The target is a DUF5666 domain-containing protein from Acetobacteraceae.

Target sequence: MNRRDNLALLPILAGLAATPAMAQRRGPHGGLLAGSAGHEVELVAETTNVRIYLIDHGRVAAPRAGDTARLAIQEGQANRTVNLAASGDAFVAALDTPIVAGARVVVSGRMPDGHTVQGRFVMP

Starting nanobody, numbered sequentially: EVQLVESGGGLVQPGGSLRLSCTASGMISDIILMGWYRQAPGNQRELAATIFSDGYPSYADSVKGRFTISRDKNTVYLQMNSLKPEDTAVYYCHLLRADDDDFGKEYWGQGTQVTVSS

This is the structural model for those sequences.
């Protein structure tokens, strides 16, 4: 009684195409862009610093003075968090260690109108 | 499989208080943050409060000073004081976790109704 041998194999797991990874967008500063409904966030990561831009309906919205944003970074099994301070038209922080390619990153911040925004990223 | 079970919603008069709780069950590793979203009728779901795994909280301006988020392991709480009619919404528990295969995976509760009515 060996009827299991005749079952068709499913070739690909649903969602393995990682549509969200294919849909990872770029913002006006060349960084990664995420968010929806006209409230978006752009992550610009450099070797020794990181910036977060708030995007309100396609336009950069300067954070309120004194506001902070938070970045959660997973690199393999290691997790770290970074607080970013409002400075000009962005949230900024220095990085002790560069964010590696493949790292998974979550941003949380507050728009100048008081709404919160989150963005999820995979570093290229 | 992660499940989020909310409680604590209900009907309250303006100026009253409620405390929401949400417990995450199942295999949970590497929680990045937990939080509360809310959705009023006819509106988009909006974030009200989050708390990171290290205990750092963040609030929307509309609730700051009135709501307090806190976390004890897999349970997140939202203490809601000085409630206003505009706080009327379905409140959804939210959990974001990470590991090699599930980074950025969101989990949502079924929602608990909060009604602030004079």
């Amino acid at each position: 009684m060996n009827r299991r041998d005749n079952l068709a194999l499913l070739p690909i797991l649903a969602g393995l195409a990682a549509t969200p990874a294919m849909a990872q967008r770029r913002g006006p500063h060349g960084g990664l862009l995420a968010g929806s409904a006209g409230h978006e966030v752009e992550l610009v990561a450099e070797t020794t610093n990181v910036r977060i831009y708030l995007i309100d309906h396609g336009r950069v919205a300067a954070p309120r003075a004194g506001d902070t944003a938070r970045l959660a970074i997973q690199e393999g099994q290691a997790n770290r968090t970074v607080n970013l301070a409002a400075s000009g038209d962005a949230f900024v922080a220095a990085l002790d260690t560069p964010i590696v390619a493949g790292a998974r990153v979550v941003v949380s911040g507050r728009m100048p109108d008081g709404h919160t925004v989150q963005g999820r990223f995979v570093m290229p | 499989e992660v499940q989020l079970v909310e409680s604590g919603g209900g009907l309250v008069q303006p100026g009253g208080s409620l405390r929401l709780s949400c417990t995450a069950s199942g295999m949970i590793s590497d929680i990045i943050l937990m939080g509360w979203y809310r959705q009023a009728p006819g509106n988009q779901r909006e974030l009200a409060a989050t708390i990171f795994s290290d205990g750092y909280p963040s609030y929307a301006d509309s609730v700051k000073g009135r709501f307090t988020i806190s976390r004890d392991k897999n349970t997140v709480y939202l203490q809601m004081n000085s409630l206003k009619p505009e706080d009327t919404a379905v409140y959804y528990c939210h959990l974001l976790r990470a590991d090699d295969d599930d980074f950025g995976k969101e989990y949502w509760g079924q929602g608990t109704q909060v009604t602030v009515s004079s």

All structures and changes in binding described here are predictions, not measurements.

## Design 1: Positions 30, 52, 98 and 100

The starting binder, which has no reliable pose, receives four edits: D to N at position 30, F to W at 52, A to G at 98 and D to G at 100. Together they are predicted to strengthen binding greatly, and the result becomes the parent sequence.

In CDR2, W52 rests against target R70, L71, A72, T81 and S108. In CDR3, G98 makes a backbone hydrogen bond to target N79, and G100 to Q74 and R104. N30 in CDR1 only grazes target N79. No single edit can be credited.

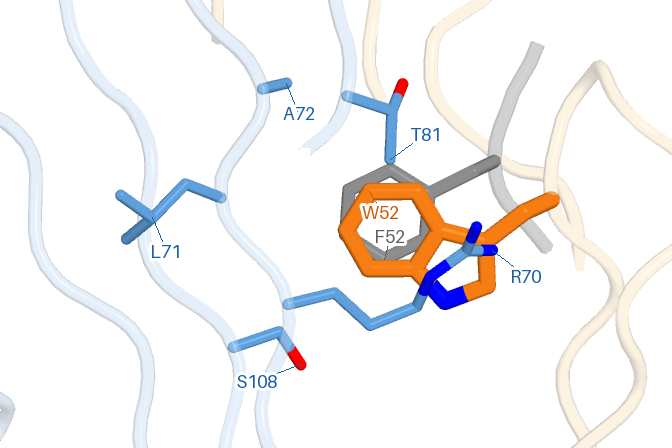
F (gray) to W (orange) at position 52, with target R70, L71, A72, T81 and S108 (blue). Each close-up shows one of several predicted models, with close polar atoms joined by dashes; the text follows the consensus of the predictions, so the two can differ.

## Design 2: Positions 52, 101, 103 and 106

The edits are W to Q at position 52, D to E at 101, F to M at 103 and E to L at 106. Besides the W52 contacts, the parent sequence has D101 salt-bridged to target R104, F103 against target A72 to Q74 and R104 to V106, and E106 brushing target Q118.

The combination is predicted to be very damaging. No dependable pose remains, plausibly because two broad aromatic contacts disappear together.

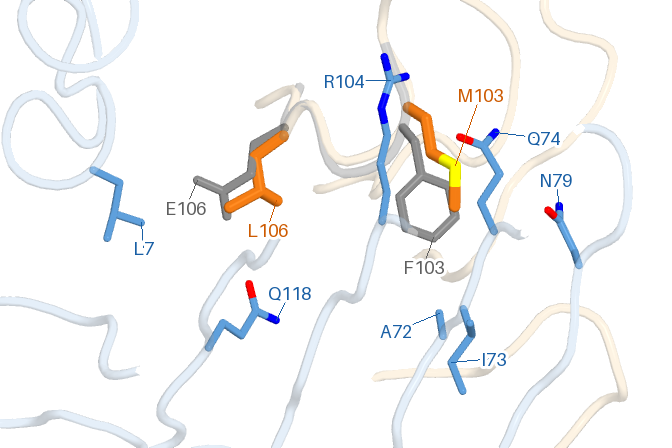
F to M at position 103 and E to L at 106, overlaid on the parent pose near target A72, I73, Q74, R104 and Q118.

## Design 3: Position 32

I to L at position 32 alters a CDR1 residue lying against target A72 and V106. This is expected to hurt binding. Leucine keeps both partners, but binder S58 loses its hydrogen bond to target R110, and F103 leaves target V105. The different branching may subtly reseat the binder.

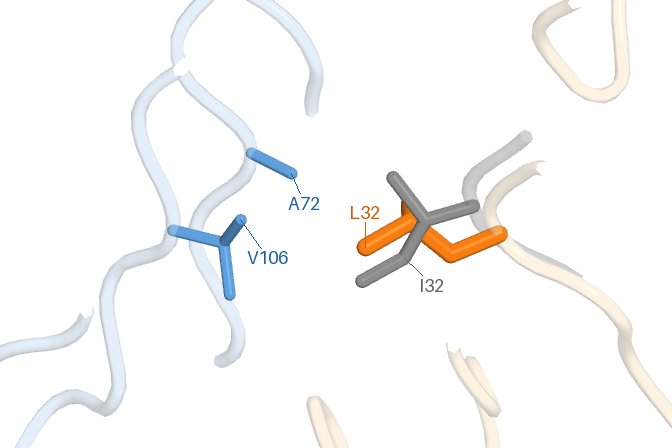
I to L at position 32, with target A72 and V106.

## Design 4: Position 100

G to A at position 100 adds a methyl group where backbone hydrogen bonds reach target Q74 and R104. Binding is predicted to weaken sharply. The pose shifts, alanine merely skims target Q74, G76 and Q77, and the binder's D101 salt bridge is among the contacts lost. The loop probably needs glycine's small size or conformational freedom.

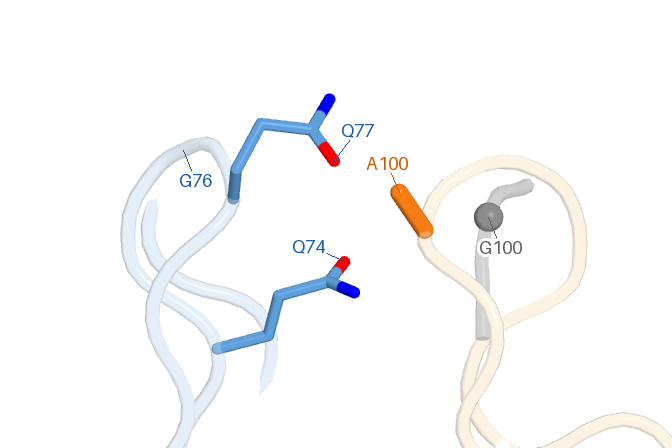
G to A at position 100, with target Q74, G76 and Q77.

## Design 5: Position 54

In CDR2, D to W at position 54 replaces a salt-bridge partner of target R70. The edit is predicted to be severely damaging, and the binder cannot be placed reliably. Lost charge pairing, added bulk or both could be responsible.

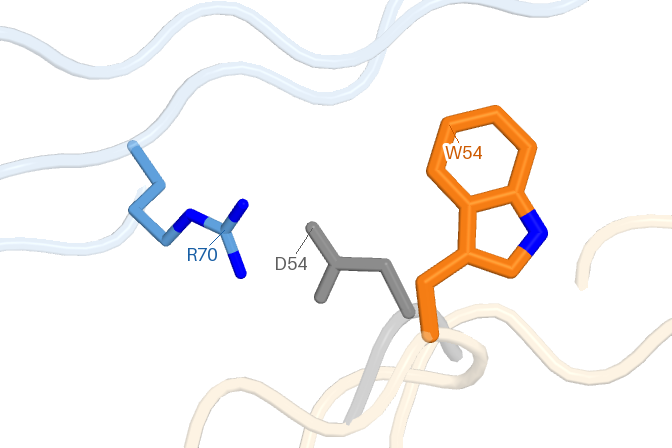
D to W at position 54, overlaid on the parent pose beside target R70.

## Design 6: Position 104

G to Y at position 104 changes a CDR3 residue in faint contact with target V106 and R120. It is expected to hurt considerably. No convincing pose emerges, suggesting that the ring crowds the target or distorts the loop.

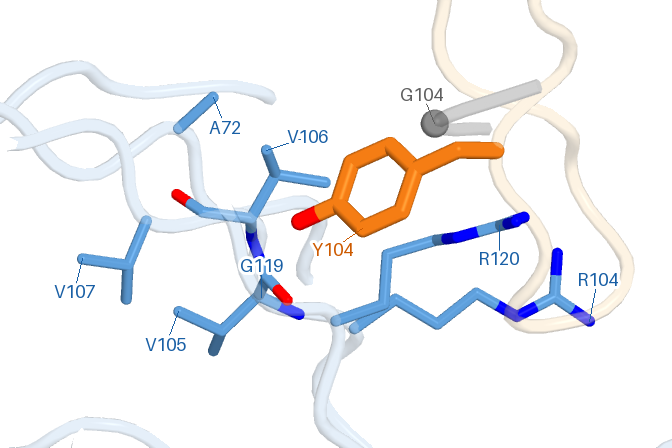
G to Y at position 104, overlaid on the parent pose near target R104, V106 and R120.

## Design 7: Position 52

W to T at position 52 exchanges the ring covering target R70, L71, A72, T81 and S108 for a small polar group. This is predicted to weaken binding greatly and leaves the pose uncertain. Threonine presumably cannot span these strands as a flat indole does.

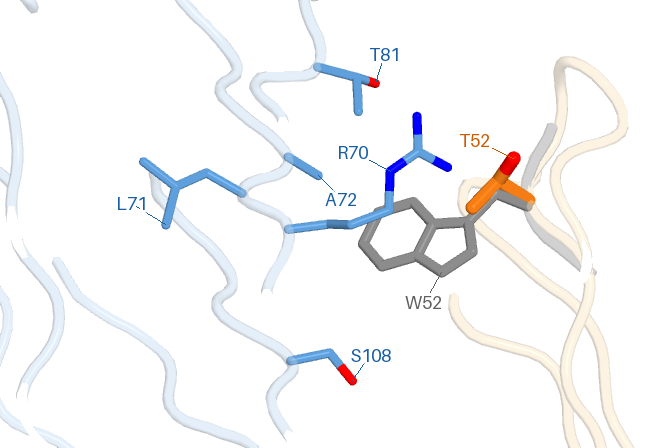
W to T at position 52, overlaid on the parent pose with target R70, L71, A72, T81 and S108.

## Design 8: Position 102

D to S at position 102 removes a charge that just reaches target R104. The edit is predicted to be damaging. Serine keeps that marginal contact, while binder I32 loses target V106 and S58 loses target R110. Aspartate may attract the arginine without forming a salt bridge, or help shape the loop.

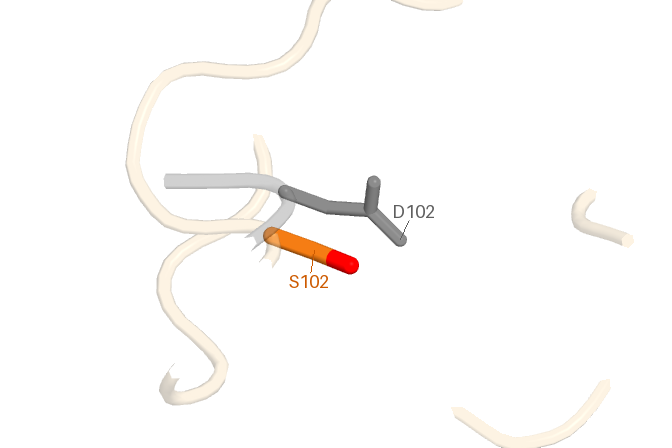
D to S at position 102, with no target residue near enough to draw.

## Design 9: Position 98

G to R at position 98 affects the residue with a backbone hydrogen bond to target N79. Predicted binding weakens steeply, with no trustworthy pose. Arginine may hinder the loop's approach, and its charge may be unwelcome on an arginine-rich surface.

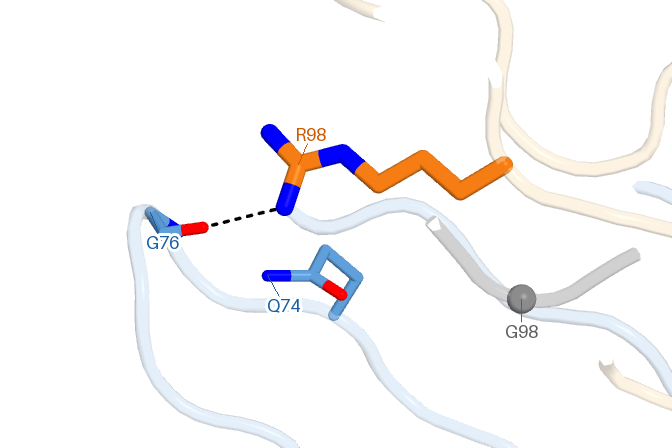
G to R at position 98, with target Q74 and G76.

## Design 10: Position 104

G to I at position 104 puts a branched side chain where glycine grazes target V106 and R120. This is expected to hurt. Isoleucine meets target R104 in a shifted pose, and the framework gains contacts with target G114 and H115. However, binder I32, Y56 and S58 lose target A72, T68 and R110, respectively, apparently a poor exchange.

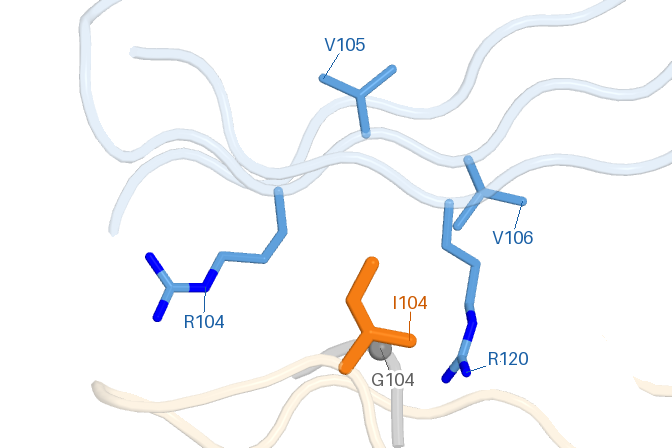
G to I at position 104, with the parent overlaid on the new pose near target R104, V105, V106 and R120.

## Design 11: Positions 32, 96, 100 and 102

This design combines I to T at position 32, L to M at 96, G to D at 100 and D to G at 102. Beforehand, I32 contacts target A72 and V106, G100 bonds to target Q74 and R104, and L96 and D102 touch the target only lightly.

The set is predicted to be highly damaging and yields no reliable pose. Positions 32, 100 and 102 have each appeared sensitive, so blame cannot be apportioned.

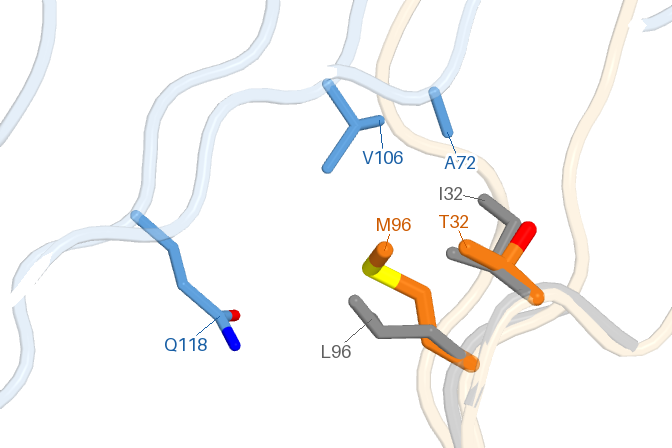
I to T at position 32 and L to M at 96, overlaid on the parent pose with target A72, V106 and Q118.

## Design 12: Position 100

G to P at position 100 rigidifies the backbone where it bonds to target Q74 and R104. It is expected to hurt badly, and the binder's placement becomes uncertain. Proline restricts backbone angles and lacks an amide hydrogen, though alanine's similar outcome suggests that losing glycine is costly in itself.

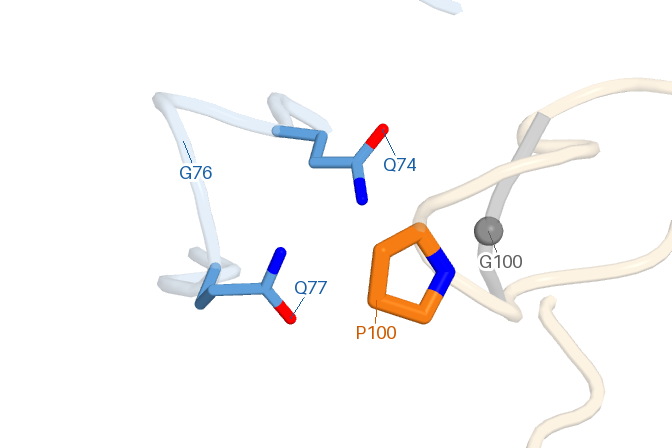
G to P at position 100, with target Q74, G76 and Q77.

## Design 13: Position 104

G to K at position 104 introduces a flexible cation where glycine brushes target V106 and R120. The edit is predicted to weaken binding greatly, leaving no credible pose. Repulsion may contribute, but tyrosine and isoleucine are also disfavored, pointing to limited room or a backbone that needs glycine.

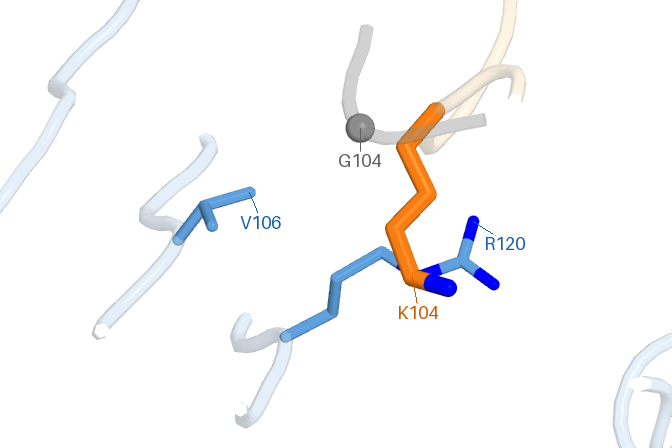
G to K at position 104, overlaid on the parent pose with target V106 and R120.

## Design 14: Position 101

D to E at position 101 lengthens the side chain salt-bridged to target R104. This is predicted to be advantageous, and E101 joins the parent sequence. Glutamate only grazes that arginine, so the contacts do not explain the gain. In design 2, the accompanying edits apparently mask any benefit.

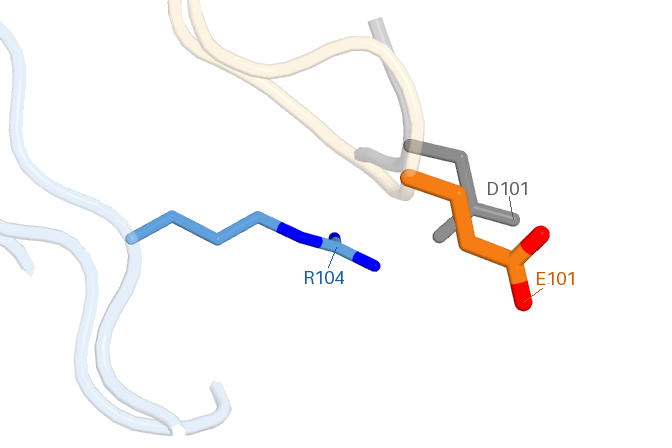
D to E at position 101, with target R104.

## Design 15: Positions 30, 52, 96 and 98

The edits are N to L at position 30, W to E at 52, L to Y at 96 and G to S at 98. In the parent sequence, W52 covers target R70, L71 and S108, G98 bonds to target N79, and N30 and L96 make glancing contacts.

Together the edits are expected to hurt severely. The pose is unresolved. Losing tryptophan is one plausible cause, as in design 7, but is not isolated here.

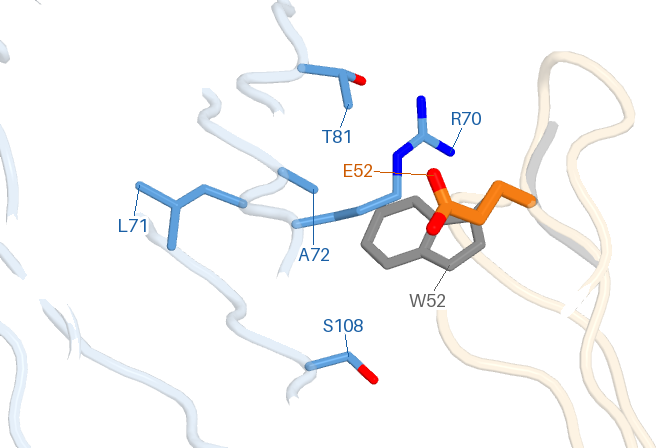
W to E at position 52, overlaid on the parent pose with target R70, L71, A72, T81 and S108.

## Design 16: Positions 32, 58, 59 and 100

I to K at position 32 accompanies S to G at 58, Y to K at 59 and G to H at 100. Previously, I32 lies against target A72 and V106, S58 and Y59 hydrogen-bond to target R110, and G100 to target Q74.

Binding is predicted to weaken. The binder docks differently: K32, G58 and K59 skim the target stretch D56 to G58, and H100 has no steady partner. The added positive charge may suit the original site poorly.

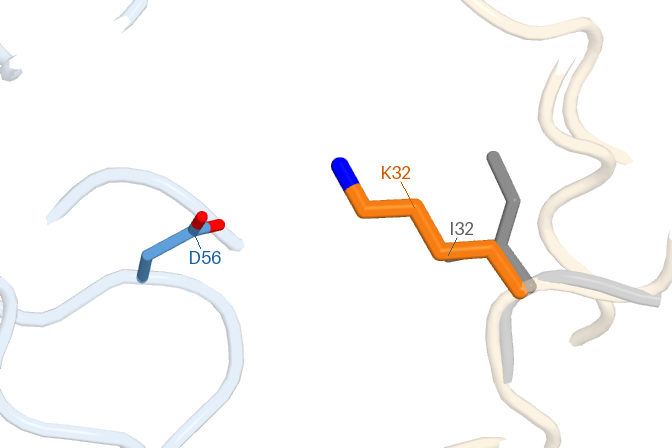
I to K at position 32, with the parent overlaid on the new pose near target D56.

## Design 17: Position 32

I to L at position 32, the residue against target A72 and V106, now comes with binder E101 present. It is again predicted to be damaging. Local packing survives, but S58 loses target R110 and W52 loses target L71, reinforcing the inference that isoleucine's shape helps seat the binder.

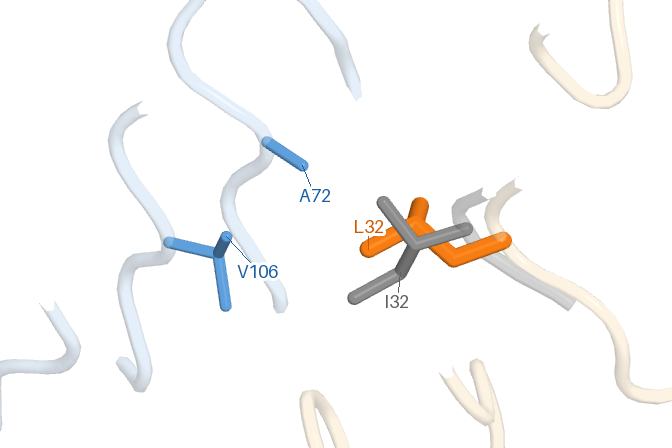
I to L at position 32, beside target A72 and V106.

## Design 18: Position 58

S to D at position 58 puts a charge on a CDR2 residue hydrogen-bonded to target R110. The edit is expected to help and is kept. Aspartate forms a salt bridge with that arginine, which probably outweighs the lost contact between binder W52 and target L71.

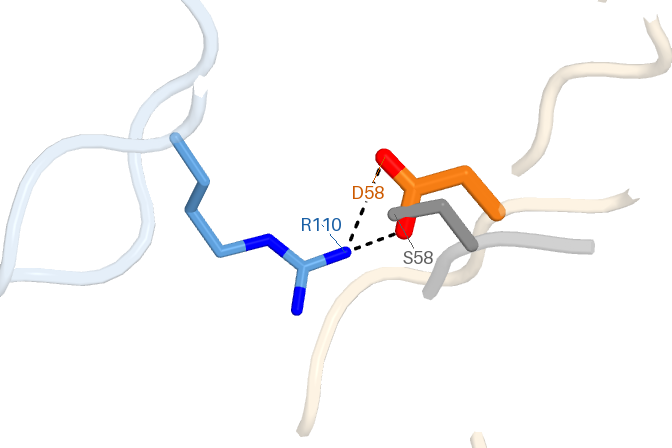
S to D at position 58, with target R110.

## What the predictions favor

Design 18 is the best overall, carrying N30, W52, D58, G98, G100 and E101. It is predicted to bind far better than the starting nanobody, with moderate confidence in its interface.

Final sequence: EVQLVESGGGLVQPGGSLRLSCTASGMISNIILMGWYRQAPGNQRELAATIWSDGYPDYADSVKGRFTISRDKNTVYLQMNSLKPEDTAVYYCHLLRGDGEDFGKEYWGQGTQVTVSS

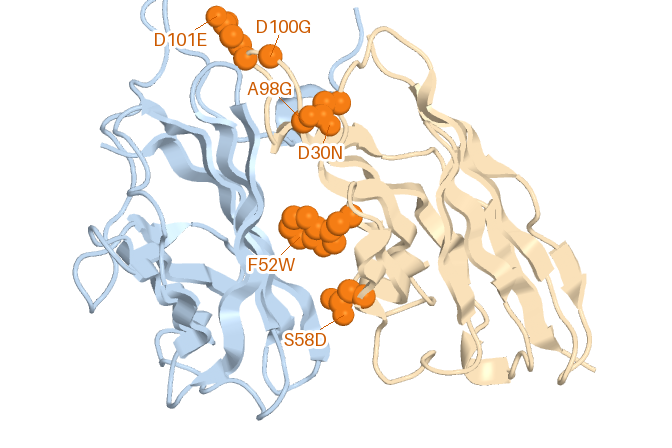
The final complex, with the target pale blue, the binder pale orange and side chains differing from the start as orange spheres.

The predictions favor nonpolar packing across the target's strands: tryptophan at binder position 52 over target R70 and S108, and isoleucine at 32 against target A72 and V106. Binder F103 also packs broadly, though it is never edited alone.

Acidic side chains suit the surrounding arginines. Binder D54 pairs with target R70, D58 with R110, and framework D61 with R64 and R110. Glutamate at 101 and aspartate at 102 are also preferred, for less evident reasons.

In CDR3, the predictions favor glycine at 98, 100 and 104, with backbone hydrogen bonds to target N79, Q74 and R120, respectively. They argue against adding side chains there, shrinking W52, removing the acids at 54 and 102, or treating leucine as equivalent to I32.